This site on human serine/arginine-rich splicing factor 11 (SRSF11) poses a problem of mixed chemistry. Helices and a strand present hydrophobic side chains among polar groups and exposed backbone, and a binder has to cover the greasy surface without leaving buried polar atoms unpaired.

Target sequence: EVIQVTNVSPSASSEQMRTLFGFLGKIDELRLFPPDDSPLPVSSRVCFVKFHDPDSAVVAQHLTNTVFVDRALIVVPYAEG

Starting antibody Fv: VH: QVQLVESGGGVVQPGRSLRLSCAASGFTFSRYAMHWVRQAPGKGLEWVAIISFRGNFEWYADSVKGRFTISRDNSKNTLYLQMNGLRAEDTAVYYCAKDQYMAGFDYWGQGTLVTVSS VL: EIVLTQSPDFQSVTPKEKVTITCRASQSIGSWLHWYQQKPDQSPKLLIKYASRSFSGVPSRFSGSGSGTDFTLTINSLEAEDAAAYYCHQYQKYPYTFGPGTKVDIK

In silico complex, binder last:
Amino acid sequence: EVIQVTNVSPSASSEQMRTLFGFLGKIDELRLFPPDDSPLPVSSRVCFVKFHDPDSAVVAQHLTNTVFVDRALIVVPYAEG
Amino acid sequence: QVQLVESGGGVVQPGRSLRLSCAASGFTFSRYAMHWVRQAPGKGLEWVAIISFRGNFEWYADSVKGRFTISRDNSKNTLYLQMNGLRAEDTAVYYCAKDQYMAGFDYWGQGTLVTVSS
Amino acid sequence: EIVLTQSPDFQSVTPKEKVTITCRASQSIGSWLHWYQQKPDQSPKLLIKYASRSFSGVPSRFSGSGSGTDFTLTINSLEAEDAAAYYCHQYQKYPYTFGPGTKVDIK
């Protein structure tokens, strides 16, 4: 039910990430690192998305290698432990 | 080859209803958000509505909220727009458009004309 | 709602000359702006994505620039087939509004 999304453009905000992954289903929680208003220059961001329906997390992995903004996303399952 | 073909337009009186259809082919329809965009004769483009991949989220322009309903049937590769309470200002060509993961609308249909007049 | 404005409304341009179209957003939209071309009696076509990236098959004479609130579409050497309306479109925040358009004619 949780995915890890890496290789996220530093230009993508949590709002854009929520919009994109919201196409797959209801999102219970989304966290983007570094946060939207971080002044730190970074080369990429990491996003964690928890879906309400675990099937959404499975379908979301089809977005791996999809170019979003300027680079291809890497979408993998994430085990919370 | 991607194709989007709208249908269901016509001439109707104010207050009446129409249902538009958009038949999609050439791509995996259920993996893309879809939009309706309209264009009044001689005017610019106006975004109308979006629907998510699975149809679980819809959002509307304020000008149509409460009157129009976007929907889709992924088993039939078809997008719909139910238009109730039509007004003269709804007169437009209605386009369906494919959303390329927020990178813009990469494919558009030919449009279908809706004319609302007494 | 984010309002987009475009300037000029209309321009008539001699072939081979440069065309510049501006789009201004009522609040910052970062680079979440796309440009479309609509030739007479045709559906719109995606031209530039993310303010500055050409869509597949778009001639190199088309380029985009800008971020935040001020954006520019440039046609470096106008061709006859470029006579069209040009629209900016923001994808920062729904409703995903369009600019009012700029019509470009051949002089």
């Amino acid at each position: 039910e949780v995915i890890q999304v890496t290789n996220v453009s530093p230009s993508a905000s949590s709002e854009q990430m929520r919009t994109l992954f919201g196409f797959l289903g209801k999102i219970d929680e989304l966290r983007l690192f570094p946060p939207d208003d971080s002044p730190l220059p970074v080369s990429s961001r990491v996003c964690f998305v928890k879906f309400h329906d675990p099937d959404s997390a499975v379908v979301a992995q089809h977005l791996t290698n999809t170019v979003f903004v300027d680079r291809a996303l890497i979408v993998v399952p994430y085990a919370e432990g | 080859q991607v194709q989007l073909v709208e249908s269901g337009g016509g001439v109707v009186q104010p207050g009446r209803s129409l249902r538009l259809s958009c038949a999609a082919s050439g791509f995996t329809f259920s993996r893309y958000a879809m939009h309706w965009v309209r264009q009044a004769p001689g005017k610019g483009l106006e975004w109308v509505a979006i629907i998510s991949f699975r149809g679980n989220f819809e959002w509307y322009a304020d000008s149509v909220k409460g009157r129009f309903t976007i929907s889709r049937d992924n088993s039939k590769n078809t997008l719909y727009l139910q238009m109730n309470g039509l007004r003269a200002e709804d007169t437009a060509v209605y386009y369906c458009a494919k959303d390329q993961y927020m990178a813009g609308f990469d494919y558009w249909g030919q449009g279908t004309l809706v004319t609302v007049s007494s | 709602e984010i309002v987009l404005t475009q300037s000029p409304d209309f321009q008539s341009v001699t072939p081979k000359e440069k065309v510049t179209i501006t789009c201004r957003a009522s609040q910052s939209i970062g680079s979440w702006l796309h440009w479309y071309q609509q030739k007479p009696d045709q559906s719109p076509k995606l031209l530039i994505k993310y303010a500055s990236r050409s869509f597949s098959g778009v001639p190199s004479r088309f380029s985009g620039s800008g971020s935040g609130t001020d954006f520019t579409l440039t046609i470096n050497s106008l061709e006859a087939e470029d006579a069209a309306a040009y629209y900016c479109h923001q994808y920062q925040k729904y409703p995903y509004t369009f600019g009012p358009g700029t019509k470009v004619d051949i002089k």

Antibody residues are marked HC (heavy chain) or LC (light chain) and numbered sequentially along each; unmarked residues belong to the target. Each candidate is compared with the parent sequence, the best design up to that point. All structures and outcomes here are computed, so they are plausible but untested by experiment.

## HC F57N

HC F57, in CDR-H2, lies against G22 and G25. With asparagine in its place, the candidate is predicted to bind more tightly and becomes the parent sequence. The amide hydrogen-bonds to the backbone of both glycines, while neighbouring HC N56 gains a bond to the L24 backbone. Glycine leaves the main chain accessible, which probably suits a small polar partner.

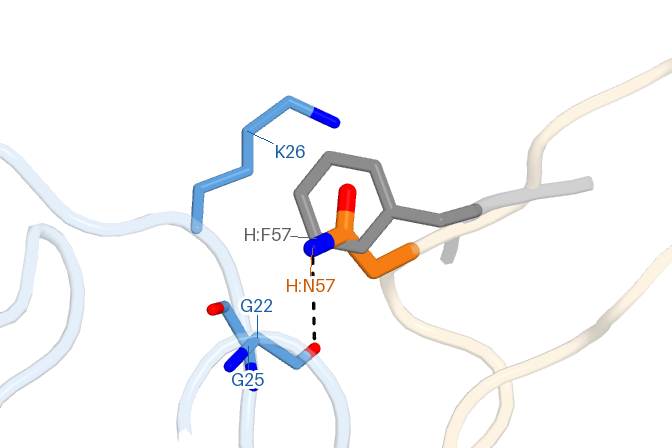
HC F57N beside G22, G25 and K26, with the old side chain gray, the new one orange and target residues blue. In every panel, a dashed line is a polar contact in that particular model; a bond that most other predictions lack is treated as absent in the text.

## HC F53K

HC F53 rests on F23 and L24 and shares a main-chain hydrogen bond with F23. The lysine candidate is predicted to bind far more weakly. It cannot be placed reliably on the target, but trading a ring for a charge on this hydrophobic patch is a likely cause.

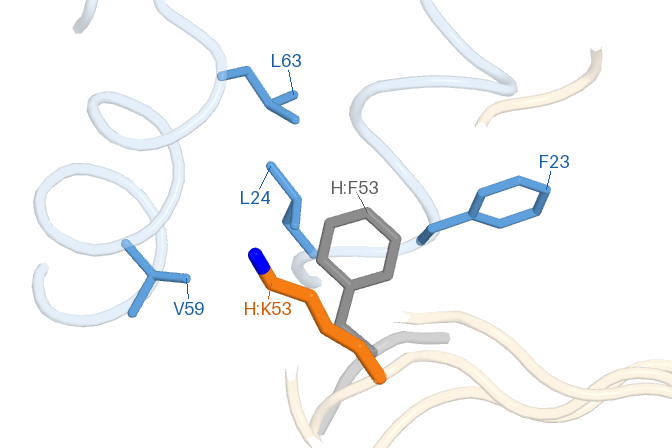
HC F53K with F23, L24, V59 and L63.

## LC Y96N

In the parent sequence, LC Y96 of CDR-L3 hydrogen-bonds to T19. Substituting asparagine gives an antibody predicted to bind much more weakly. The new residue has no stable contact with the target, and CDR-H2 loses its bonds to the L24 and G25 backbone. Asparagine is presumably too short to reach T19.

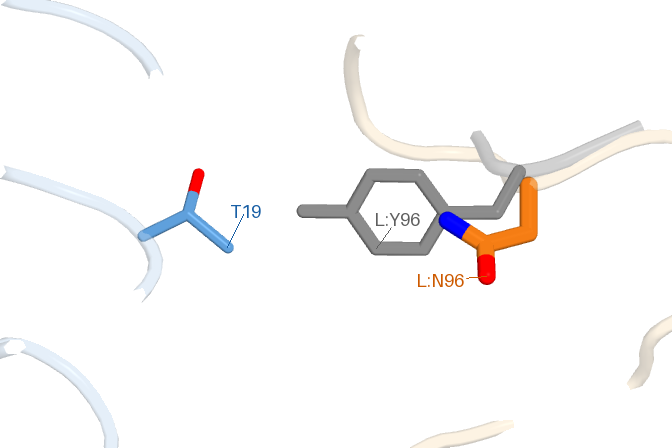
LC Y96N shown with T19.

## LC Y50V

Valine replaces LC Y50, the CDR-L2 residue that leans on V69. This candidate is predicted to bind far more weakly, and no dependable arrangement of the complex emerges. Perhaps a short, branched side chain cannot cover V69 as the ring does.

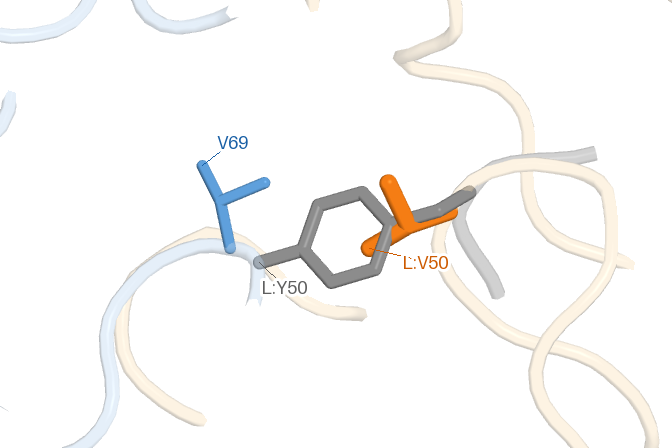
LC Y50V shown with V69.

## LC Y96A

Alanine removes both the ring of LC Y96 and its means of hydrogen-bonding to T19. The Fv is predicted to bind much more weakly. Its position on the target is too uncertain to read contacts from, though a methyl group would plausibly leave a gap.

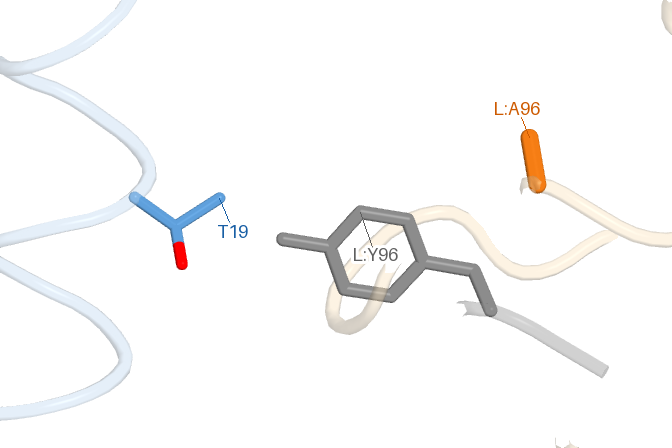
LC Y96A shown with T19.

## LC Y96W

Tryptophan exchanges the phenol of LC Y96, bonded to T19, for an indole. Predicted to bind more tightly, this candidate becomes the parent sequence. The indole sits against T19 without the hydrogen bond, and HC N56 gains a bond to target S56. Taken with asparagine and alanine, this suggests that aromatic bulk matters more here than the bond to T19.

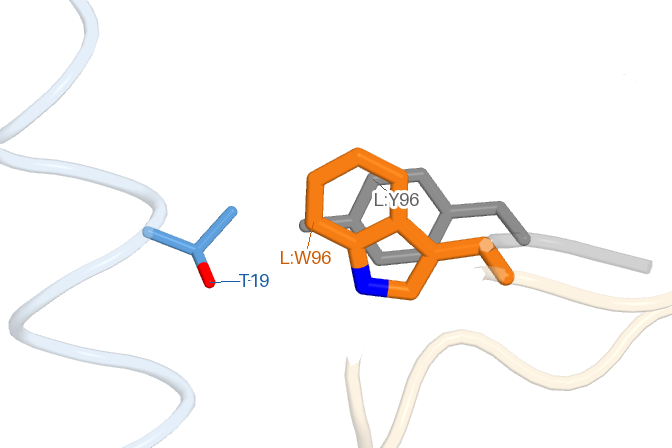
LC Y96W shown with T19.

## LC Q92H

LC Q92, in CDR-L3, hydrogen-bonds to Q16 through both backbone and side chain. With histidine, predicted binding is about the same, and the parent sequence stays. Both kinds of bond persist, so the imidazole appears to stand in for the amide.

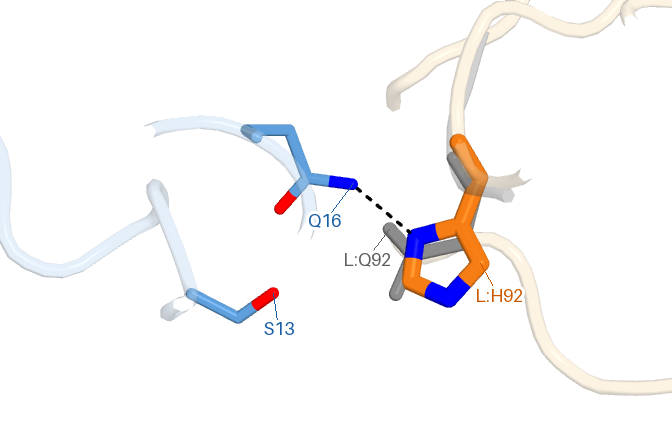
LC Q92H with S13 and Q16.

## LC Q92F

Phenylalanine removes the amide with which LC Q92 bonds to Q16. The candidate is predicted to bind more weakly. The backbone bond survives and the ring lies against Q16, but the side-chain bond is gone, as is the bond from HC N56 to L24. A purely nonpolar ring apparently fails to repay those losses.

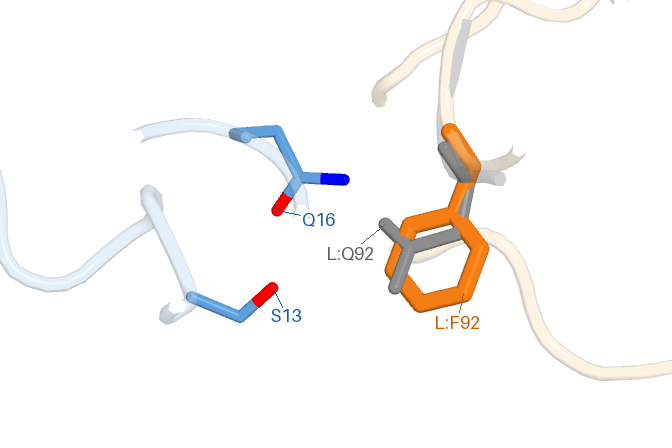
LC Q92F with S13 and Q16.

## HC M102T

HC M102, in CDR-H3, nestles among Q16, T19, L20, F23 and F68. With threonine there, the antibody is predicted to bind more weakly. The shorter residue reaches only L20 and F23, and LC W32 loses hold of S11 and A12. Methionine's length and flexibility probably let it fill this hollow.

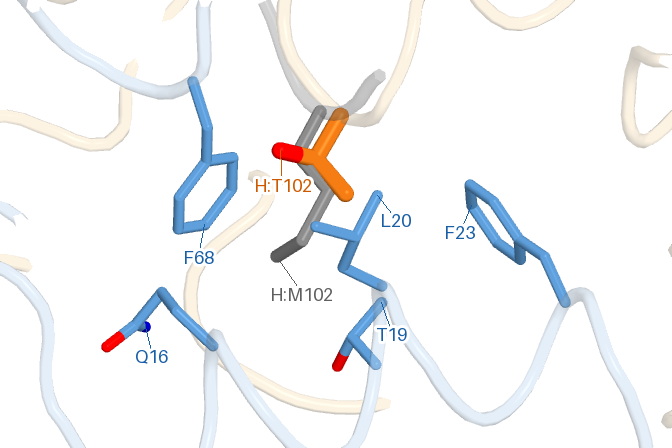
HC M102T among Q16, T19, L20, F23 and F68.

## LC Q92Y

Tyrosine now replaces LC Q92, the hydrogen-bonding partner of Q16. This candidate is predicted to bind more tightly and is carried forward as the parent sequence. Like phenylalanine, tyrosine keeps the backbone bond and rests on Q16; in addition, LC K93 meets E15. The hydroxyl may make a ring more acceptable at this polar edge, but it has no modelled bond to the target, so the contacts do not fully explain the difference.

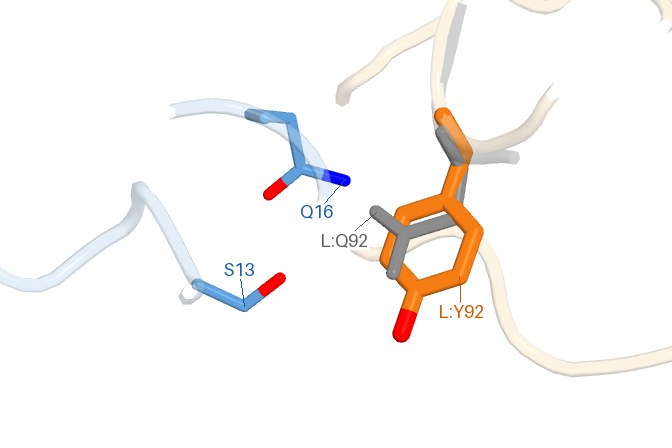
LC Q92Y with S13 and Q16.

## HC R31Y

HC R31, in CDR-H1, only grazes H62. The tyrosine version is predicted to bind more weakly. Its ring finds no lasting partner, and HC R54 slips off V59 while other contacts form elsewhere. These scattered shifts offer no clear cause.

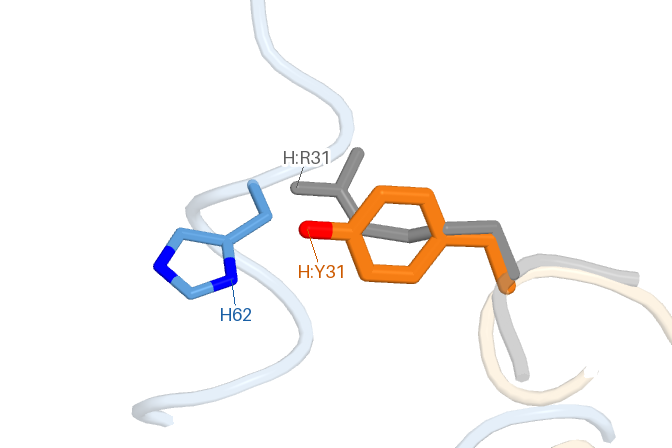
HC R31Y shown with H62.

## HC D99N

HC D99, in CDR-H3, touches F23, and asparagine keeps its shape while removing its charge. The candidate is predicted to bind far more weakly. Contact with F23 remains, but HC F53 and HC N56 lose their bonds to the backbone of F23 and L24. The carboxylate may help organize the binding loops, an indirect role that the amide would not reproduce.

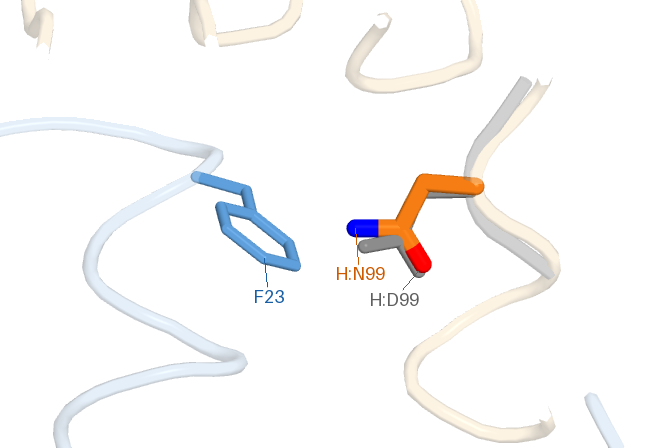
HC D99N shown with F23.

## LC W32L

LC W32, in CDR-L1, spans A12, Q16, F68 and V69 and hydrogen-bonds to the S11 backbone. Leucine yields an Fv predicted to bind much more weakly. It touches only Q16, and LC Y92 lets go of that residue. The indole probably supplies a breadth and a hydrogen-bond donor that leucine lacks.

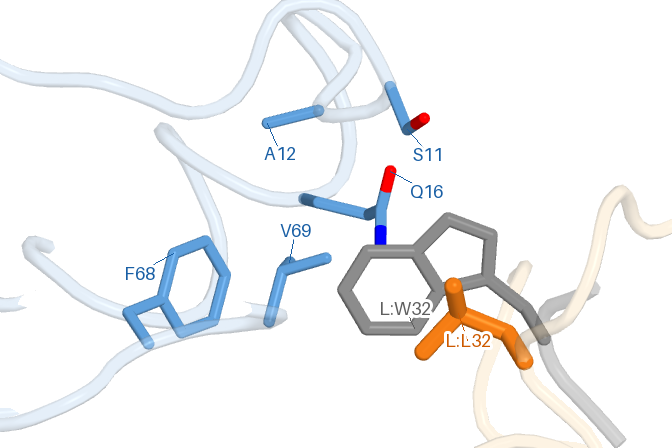
LC W32L with S11, A12, Q16, F68 and V69.

## HC Y101L

HC Y101, in CDR-H3, lies on L20 and T66. The leucine candidate is predicted to bind about as tightly as the parent sequence, which is retained. Leucine brushes L20, F23, T66, V67 and F68, so light hydrophobic contact over a wider area may compensate for the ring.

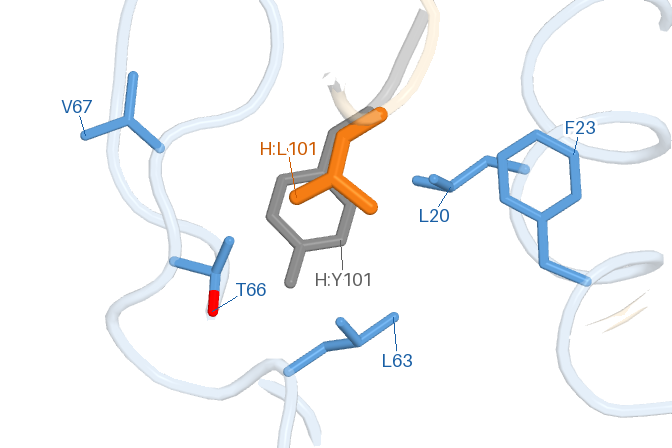
HC Y101L with L20, F23, L63, T66 and V67.

## The resulting design

The best design carries HC F57N, LC Y96W and LC Q92Y. It is predicted to bind far more tightly than the starting antibody, with a confidently modelled interface.

Final sequence: VH: QVQLVESGGGVVQPGRSLRLSCAASGFTFSRYAMHWVRQAPGKGLEWVAIISFRGNNEWYADSVKGRFTISRDNSKNTLYLQMNGLRAEDTAVYYCAKDQYMAGFDYWGQGTLVTVSS VL: EIVLTQSPDFQSVTPKEKVTITCRASQSIGSWLHWYQQKPDQSPKLLIKYASRSFSGVPSRFSGSGSGTDFTLTINSLEAEDAAAYYCHQYYKYPWTFGPGTKVDIK

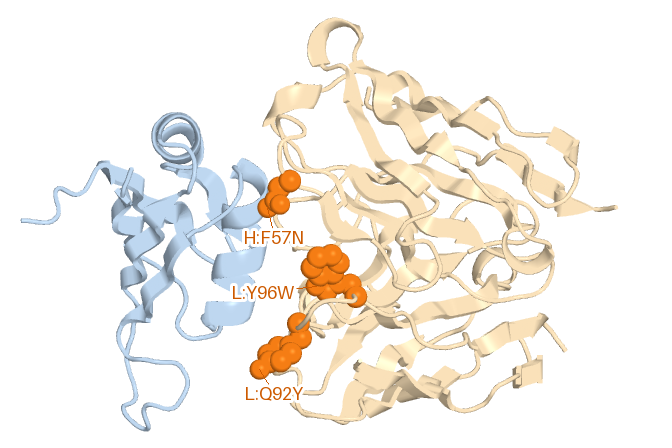
The final complex, with the target pale blue, the antibody pale orange and the substituted side chains as orange spheres.

The predictions favor hydrophobic cover around F23, with phenylalanine at HC 53 and a long, flexible methionine at HC 102. They also favor aspartate at HC 99 over its neutral counterpart, while HC 101 accepts tyrosine or leucine. Beside the exposed backbone of G22 and G25, a small hydrogen-bonding residue at HC 57 is preferred to a phenyl ring.

On the light chain, they favor large aromatics: tryptophan at LC 32 across F68 and V69, tyrosine at LC 50 on V69, tryptophan at LC 96 on T19, and tyrosine at LC 92 on Q16. They argue against shrinking the rings at LC 32, 50 and 96, placing lysine at HC 53, using phenylalanine at LC 92, or exchanging HC R31 for tyrosine.